User: The target is a BrnT family toxin from unclassified Candidatus Melainabacteria, and the binder is a nanobody, numbered sequentially.

Target sequence: MFYHEFEWDDGNEPKVSIRASLEEVESAFYDRKKKTLRTYFNRYEMYARTGSGRYLFVVYQRKAGGIIRVISVRNMTRNNKRYYRRK

Starting nanobody: QVQLQESGGGLVQAGGSLTLSCAVSGLTFSDYAFGWFRQAPGKEREFVAAIIPFSGSTYYTDSVKGRFTISRDNAKNTVFLQMNSLKPEDTAVYYCAAGDPRDGDEILPPSAMKYWGQGTQVTVSS

Computed backbone of the complex, before any changes:
Amino acid sequence: MFYHEFEWDDGNEPKVSIRASLEEVESAFYDRKKKTLRTYFNRYEMYARTGSGRYLFVVYQRKAGGIIRVISVRNMTRNNKRYYRRK
Amino acid sequence: QVQLQESGGGLVQAGGSLTLSCAVSGLTFSDYAFGWFRQAPGKEREFVAAIIPFSGSTYYTDSVKGRFTISRDNAKNTVFLQMNSLKPEDTAVYYCAAGDPRDGDEILPPSAMKYWGQGTQVTVSS
Repeated sequence: MFYHEFEWDDGNEPKVSIRASLEEVESAFYDRKKKTLRTYFNRYEMYARTGSGRYLFVVYQRKAGGIIRVISVRNMTRNNKRYYRRK
Repeated sequence: QVQLQESGGGLVQAGGSLTLSCAVSGLTFSDYAFGWFRQAPGKEREFVAAIIPFSGSTYYTDSVKGRFTISRDNAKNTVFLQMNSLKPEDTAVYYCAAGDPRDGDEILPPSAMKYWGQGTQVTVSS
């Protein structure tokens, strides 16, 4: 898939937009070097850089049809960046 | 040889506390997710708590939230489960398990865990 579809509503947009614009968060999903861990109930933890070069840790859920619902966003810690950079 | 060995189980009165430990060897401890699962007699093994590598995120089944805390000590290669406010319903054999979340499988169901300990009995009397 070359393009992702995202679900934004009153339940997630206000909380996420405090940390980064929705466009910036969406750009992180196109990071070719991202690292993704699946946890449960189609929930994922993603380590990725945004188009502007920010290092984000993103928790998200995959919904029916492959639609992405972002749950939370924060900056990577130093240890998170170390993991992200591992070959 | 990967080994997971639980300890710290025992008999405790309702309202009491126990700390379970899981000593881990034979794997790169910091790369694995760890979980605690429990099995009461005649029931299926169920998820209790998990801790995810790198992020340190923790997950709990609803019945233990606020009472149980999973943690890990990378220096000691040990996973812990602090159990407070214990109830008779918590009586079970508790198992430590390890899974690699990078394999793309869910890590919270028992079927997703690759390595298992032998279990430690926790009995909560009323």

Model: All structures and binding outcomes here are computed predictions, not experimental measurements.

User: The first trial is F54L, in CDR2. The nanobody's F54 rests against target L37 and Y83. What happens?

Model: The substitution is predicted to impair binding severely. No reliable pose emerges for the variant. Leucine is still hydrophobic, but probably cannot cover the same surface as a flat ring.

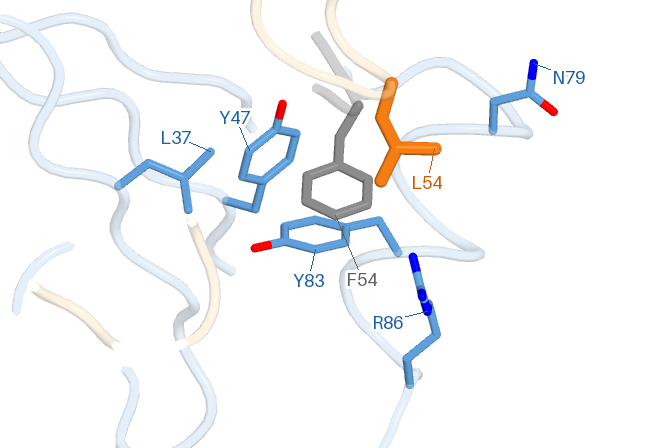
F54L near target L37 and Y83, with the old side chain in gray, the new one in orange and target residues in blue. The close-ups each come from a single predicted structure, whose polar contacts are dashed; a bond that most other predictions lack is treated as absent in the text.

User: What about R102K in CDR3? R102 lies against target L37, close to the similarly charged R86.

Model: This is a predicted gain, and the variant becomes the parent. K102 only grazes the target, and the pose shifts: binder D31 trades its salt bridge with target R86 for one with R82, while binder F54 leaves L37 for R82 and R86. The benefit may come from this rearrangement, since lysine itself adds little contact.

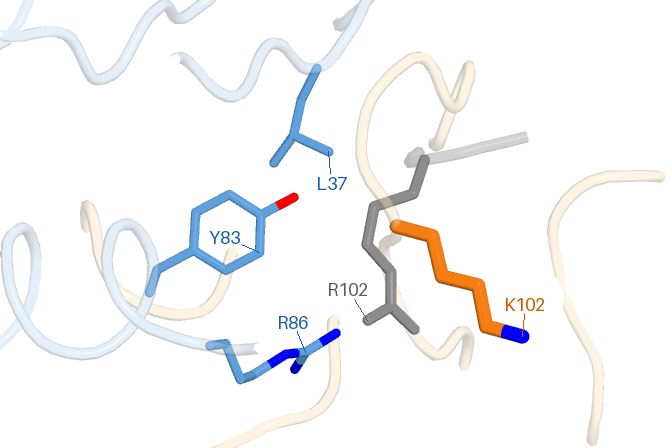
R102K with target L37, Y83 and R86.

User: D31, in CDR1, now pairs with target R82. How does D31P fare?

Model: It is strongly disfavored by the calculation, and the complex cannot be modelled with confidence. Proline removes the negative charge facing the target's arginines and may also distort the loop.

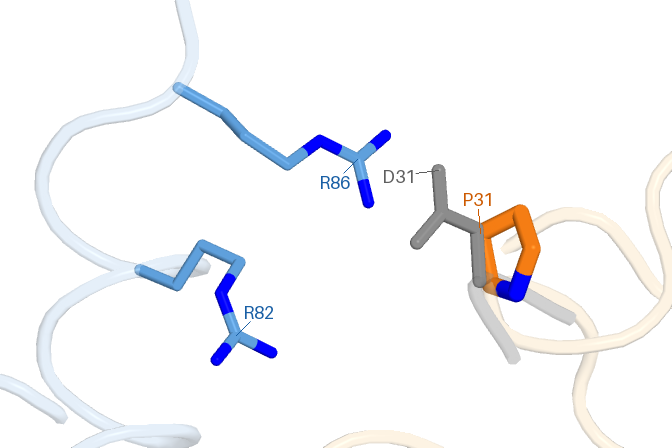
D31P with target R82 and R86.

User: S55, in CDR2, hydrogen-bonds to target E45 and sits against F57. What does S55D do?

Model: A large predicted loss follows, with no dependable pose. Aspartate is bigger than serine and would put a negative charge beside E45 in place of a hydrogen-bond donor, a likely mismatch.

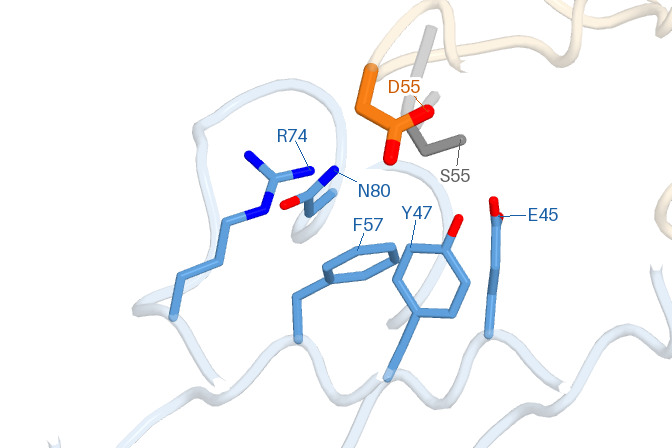
S55D laid onto the parent's pose, near target E45, Y47 and F57.

User: In CDR3, D103 touches target K35 and hydrogen-bonds to the backbone of T36. And D103F?

Model: The modelled interaction gets weaker. F103 leans on T36 but cannot make the side-chain hydrogen bond, which may be the main cost. Binder D31 and F54 also lose their contacts with target R82.

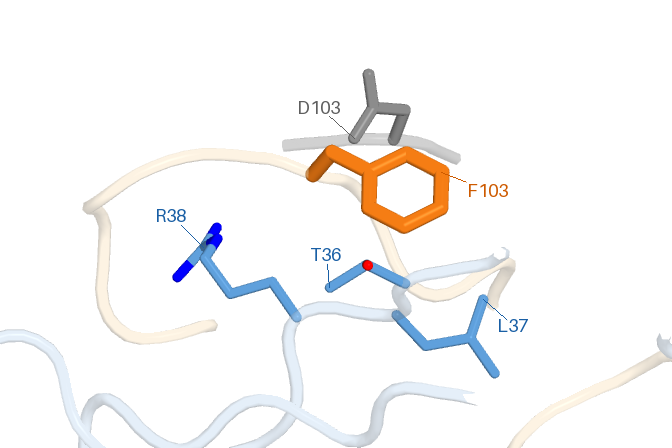
D103F near target T36, L37 and R38, with the parent laid onto the new pose.

User: D100, also in CDR3, forms a salt bridge with target R86. What comes of D100Q?

Model: Predicted binding is essentially unchanged, so the parent stays. Q100 hardly reaches R86, which suggests that the salt bridge contributes little. Exposed charge pairs often gain little over contact with water.

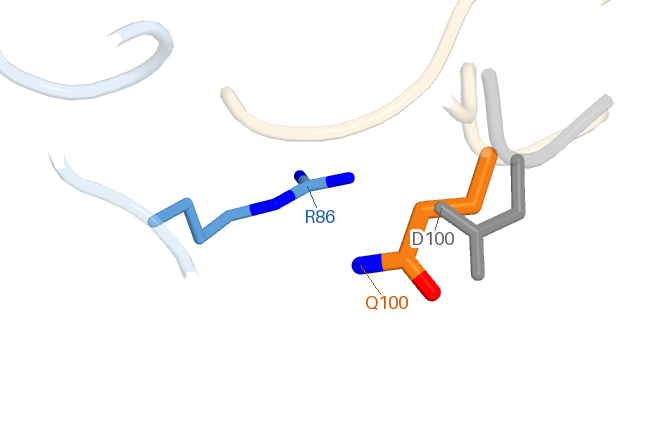
D100Q with target R86.

User: L108 in CDR3 lies against target T39 and Y40. How about L108D?

Model: The calculation finds no real difference, and the substitution is not kept. D108 only brushes those residues, but the pose shifts and the binder's framework residues F47 and A50 meet target Y40. They may make up for the missing leucine.

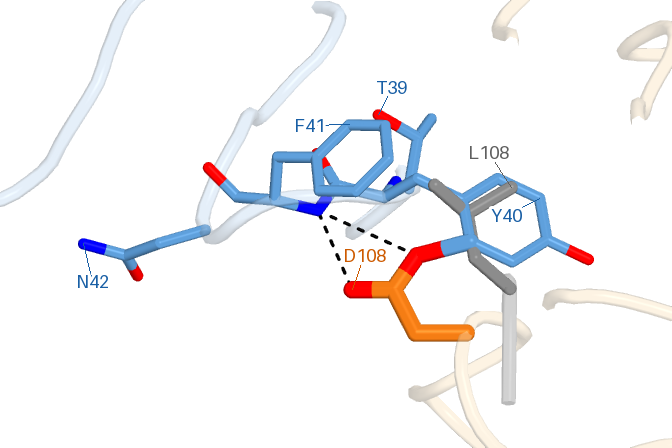
L108D near target T39 and Y40, with the parent laid onto the new pose.

User: Y59 in CDR2 covers target T39 and Y40 and hydrogen-bonds to E45. What is the result of Y59G?

Model: It is expected to hurt binding. G59 keeps only a faint contact with Y40. A new salt bridge between binder E106 and target R38 apparently does not compensate for losing both the ring and its hydroxyl.

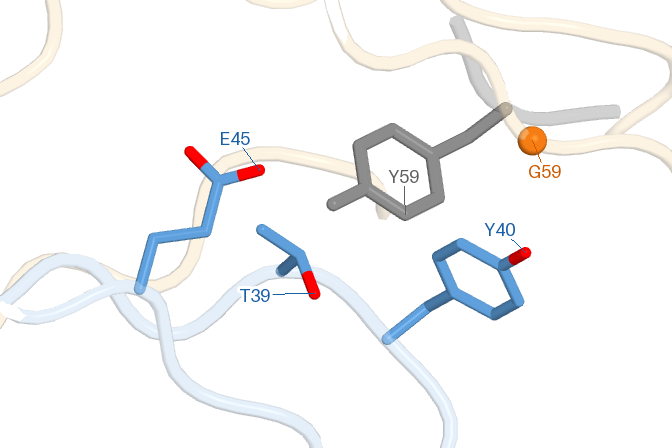
Y59G with target T39, Y40 and E45.

User: K102 makes only light contact with target T36, L37, Y83 and R86. What happens with K102Y?

Model: The modelled interaction gets much weaker, and no trustworthy pose is found. The contacts offer no clear explanation, though a rigid ring may fit poorly where flexible lysine and arginine can bend aside.

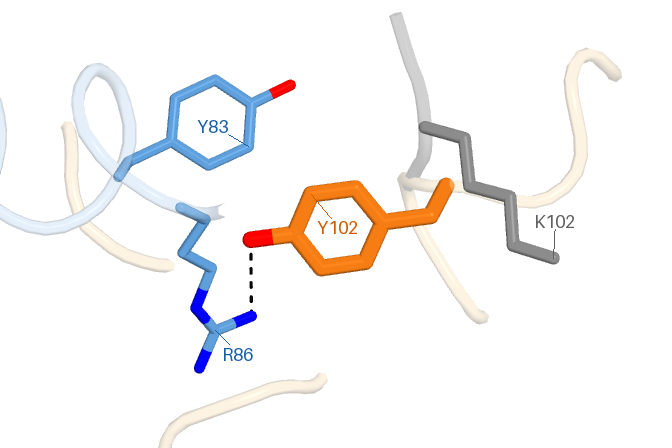
K102Y with target Y83 and R86.

User: Back at S55, with its hydrogen bond to target E45 and its contact with F57, what about S55M?

Model: Methionine is heavily disfavored by the calculation and leaves the pose uncertain. It is uncharged, so repulsion cannot be the whole story at this position. Like aspartate, it is larger than serine and lacks the hydroxyl.

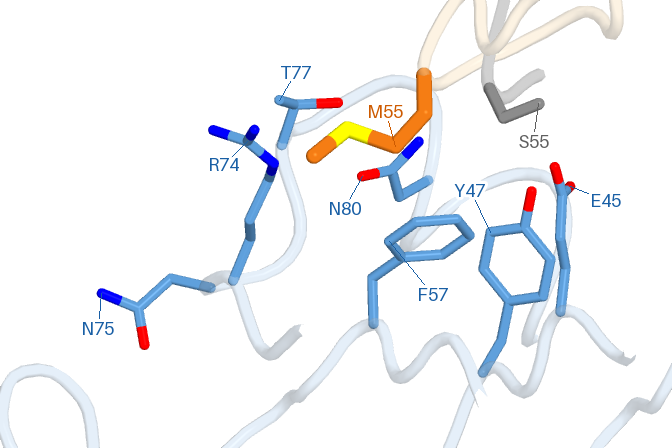
S55M with target E45, Y47, F57 and R74.

User: In the current parent, F54 contacts target R82, Y83 and R86, and its backbone hydrogen-bonds to N80. How does F54L do in this setting?

Model: It is again a predicted loss, though a milder one. L54 keeps the backbone bond and the contact with Y83 but no longer lies against either arginine. An aromatic face probably suits their flat, charged groups better.

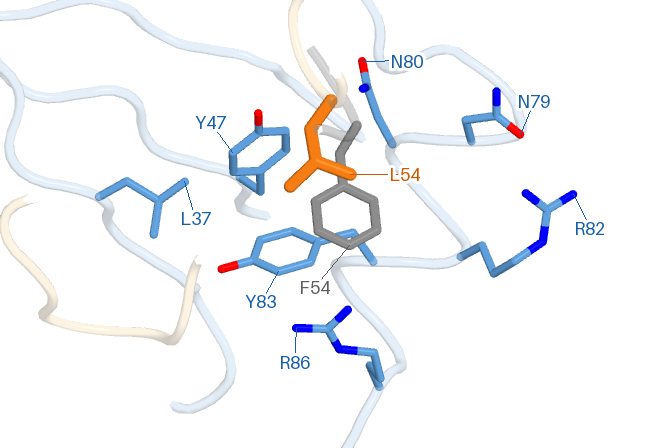
F54L with target N80, R82, Y83 and R86.

User: And S55F, replacing the serine that meets target E45 and F57?

Model: This is predicted to impair binding sharply, with no convincing pose. A ring might in principle pair with F57, but acidic, flexible and aromatic replacements all point to a tight site that needs a small hydrogen-bond donor.

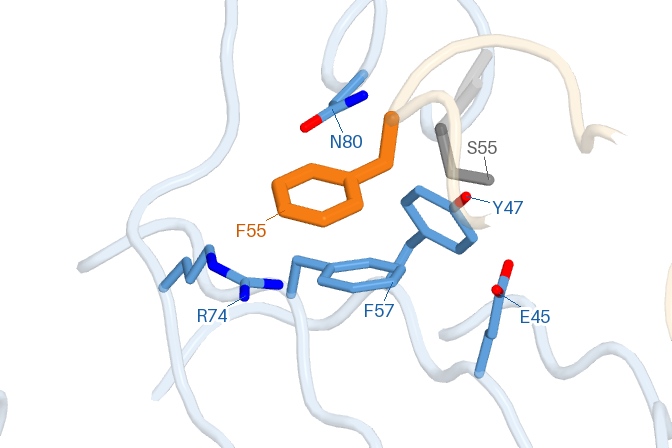
S55F with target E45, Y47 and F57.

User: What does D103G do, given that the aspartate touches target K35 and bonds to the T36 backbone?

Model: Glycine is expected to hurt. It scarcely touches T36, the pose shifts, and binder D31 and F54 let go of target R82. Since both adding bulk and removing the side chain cost predicted binding, the aspartate's polar contact is likely what matters.

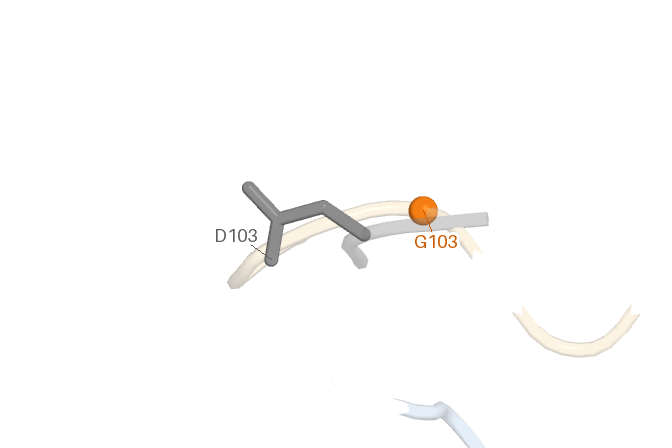
D103G, with the parent laid onto the new pose and no target residue close enough to draw.

User: Next is D100R, at the aspartate that pairs with target R86. What is the prediction?

Model: It is predicted to improve binding, and the new parent carries D100R+R102K. R100 lies against R86 despite their like charges, while binder F54 loses its contact with that residue. Arginines can stack on each other, which may help, but the contacts do not fully explain the gain. As with glutamine, the salt bridge appears dispensable.

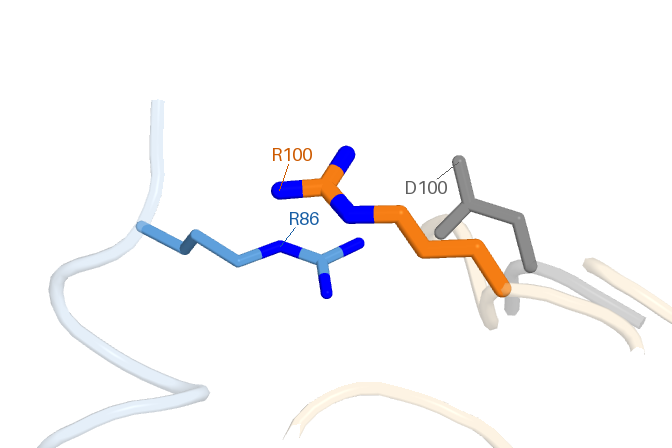
D100R with target R86.

User: In this parent, D103 still meets target K35 and T36, and also has a backbone hydrogen bond with Y83. What about D103P?

Model: The predicted loss is large. P103 stays against K35 but loses the hydrogen bonds, and the contacts of binder R100 and P101 with target R86 disappear too. Proline lacks both the carboxylate and a backbone NH, and its stiffness may reshape CDR3.

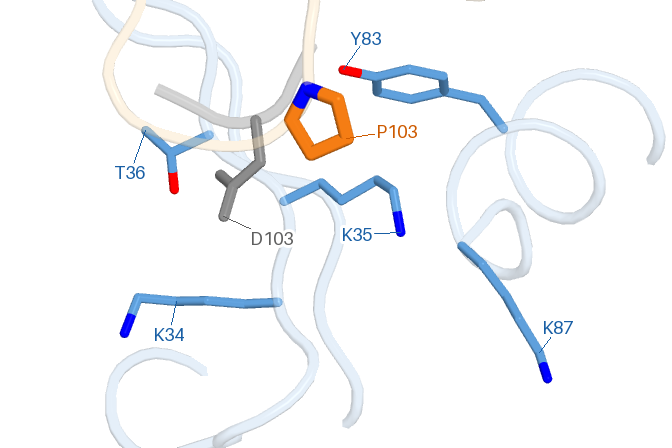
D103P with target K35, T36 and Y83.

User: D105 in CDR3 hydrogen-bonds to target R38, backbone to backbone. How does D105G fare?

Model: The modelled interaction gets stronger, so D105G joins the parent. The backbone bond remains, and binder P101 gains a contact with target Y83. That bond needs no side chain, and glycine's flexibility may let the loop settle more comfortably along the target's strand.

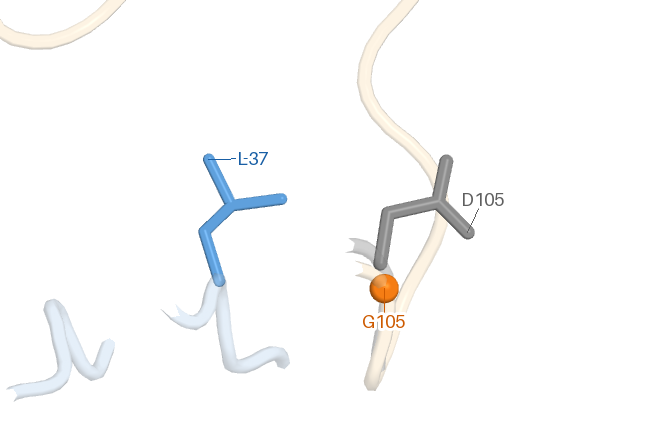
D105G near target L37.

User: F54 now rests on target R82 and Y83, with backbone hydrogen bonds to N79 and N80. What does F54Y do?

Model: Predicted binding stays about level, and the parent keeps phenylalanine. Y54 preserves those contacts and adds a hydrogen bond to R86, without evident benefit. Taken with the leucine results, this suggests that the ring is the important part.

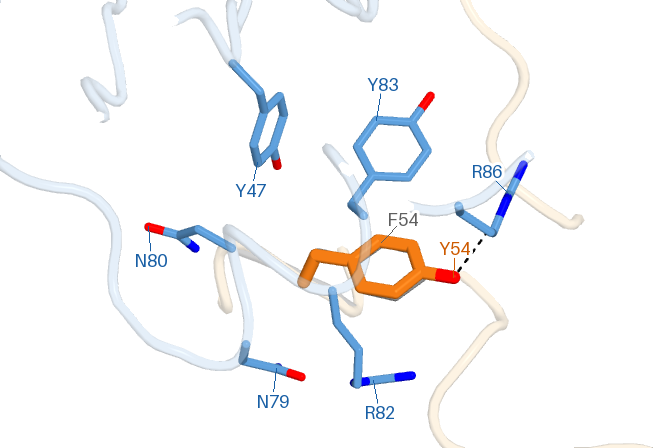
F54Y with target N79, N80, R82, Y83 and R86.

User: D31 still has its salt bridge with target R82. What about D31W?

Model: Tryptophan is expected to hurt badly. W31 lies against R86, but the salt bridge is gone, along with the contacts from binder S30 and F54 to target R82 and from binder P53 to target N79. Together with the proline result, this suggests that the aspartate holds CDR1 and CDR2 against the target's helix.

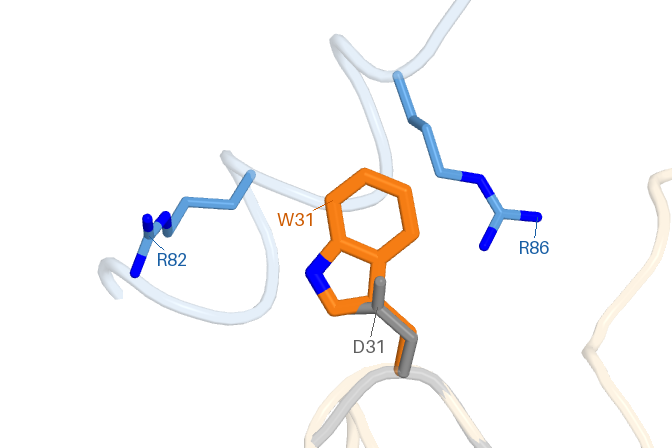
D31W with target R82 and R86.

User: K102 still only skims target T36, L37, Y83 and R86. What happens on reverting it with K102R?

Model: The calculation shows no meaningful change, and lysine stays. R102 skims the same residues, while binder E106 loses its salt bridge with target R38. Lysine's earlier advantage therefore seems to depend on the surrounding loop, which has since changed.

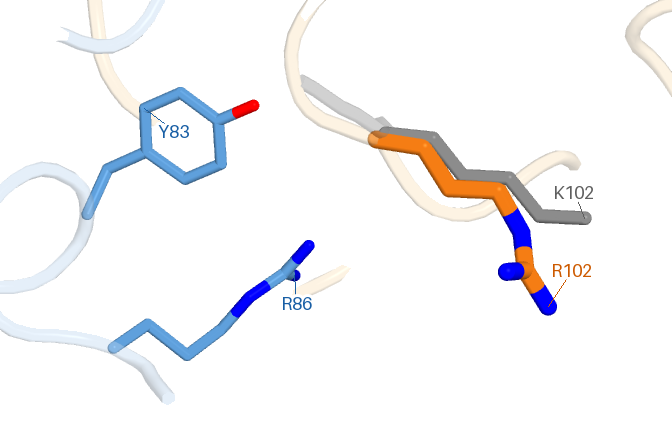
K102R with target Y83 and R86.

User: Which design comes out best overall?

Model: The one carrying D100R+R102K+D105G, all in CDR3. It is predicted to bind far better than the starting nanobody, although confidence in its modelled interface is only moderate.

Final sequence: QVQLQESGGGLVQAGGSLTLSCAVSGLTFSDYAFGWFRQAPGKEREFVAAIIPFSGSTYYTDSVKGRFTISRDNAKNTVFLQMNSLKPEDTAVYYCAAGRPKDGGEILPPSAMKYWGQGTQVTVSS

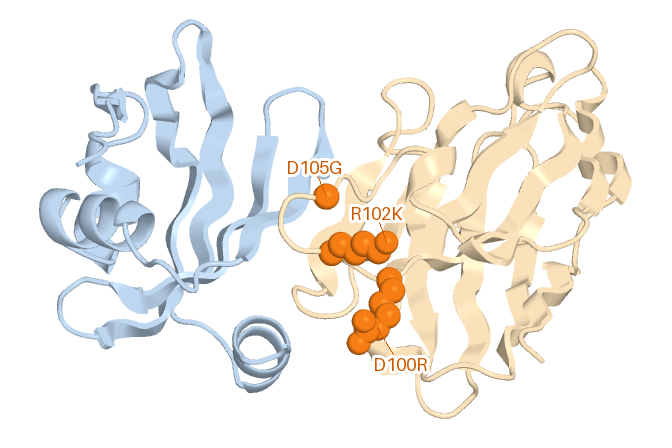
The final complex, with the target in pale blue, the nanobody in pale orange and the side chains that differ from the start as orange spheres.

User: What does this target want from a binder?

Model: The predictions favor a CDR3 that runs along the target's strand, with binder G104, G105 and I107 making backbone hydrogen bonds to T36 and R38. Glycine suits binder position 105, while 103 prefers aspartate, which bonds to the T36 backbone, over phenylalanine, glycine or proline.

Around target E45, the calculation favors hydroxyl groups on the binder: a small serine at 55, and a tyrosine at 59 that also covers target T39 and Y40. Against the helix bearing target R82 and Y83, it favors aspartate at binder position 31 and an aromatic ring, phenylalanine or tyrosine, at 54.

Target R86 does not appear to need an acidic partner at binder position 100, where arginine does best of the residues tried. Position 102 accepts a flexible basic side chain, and 108 tolerates either leucine or aspartate.

The predictions argue against larger or acidic residues at binder position 55, a ring at 102, giving up the ring at 54 or 59, and replacing the aspartate at 31 or 103.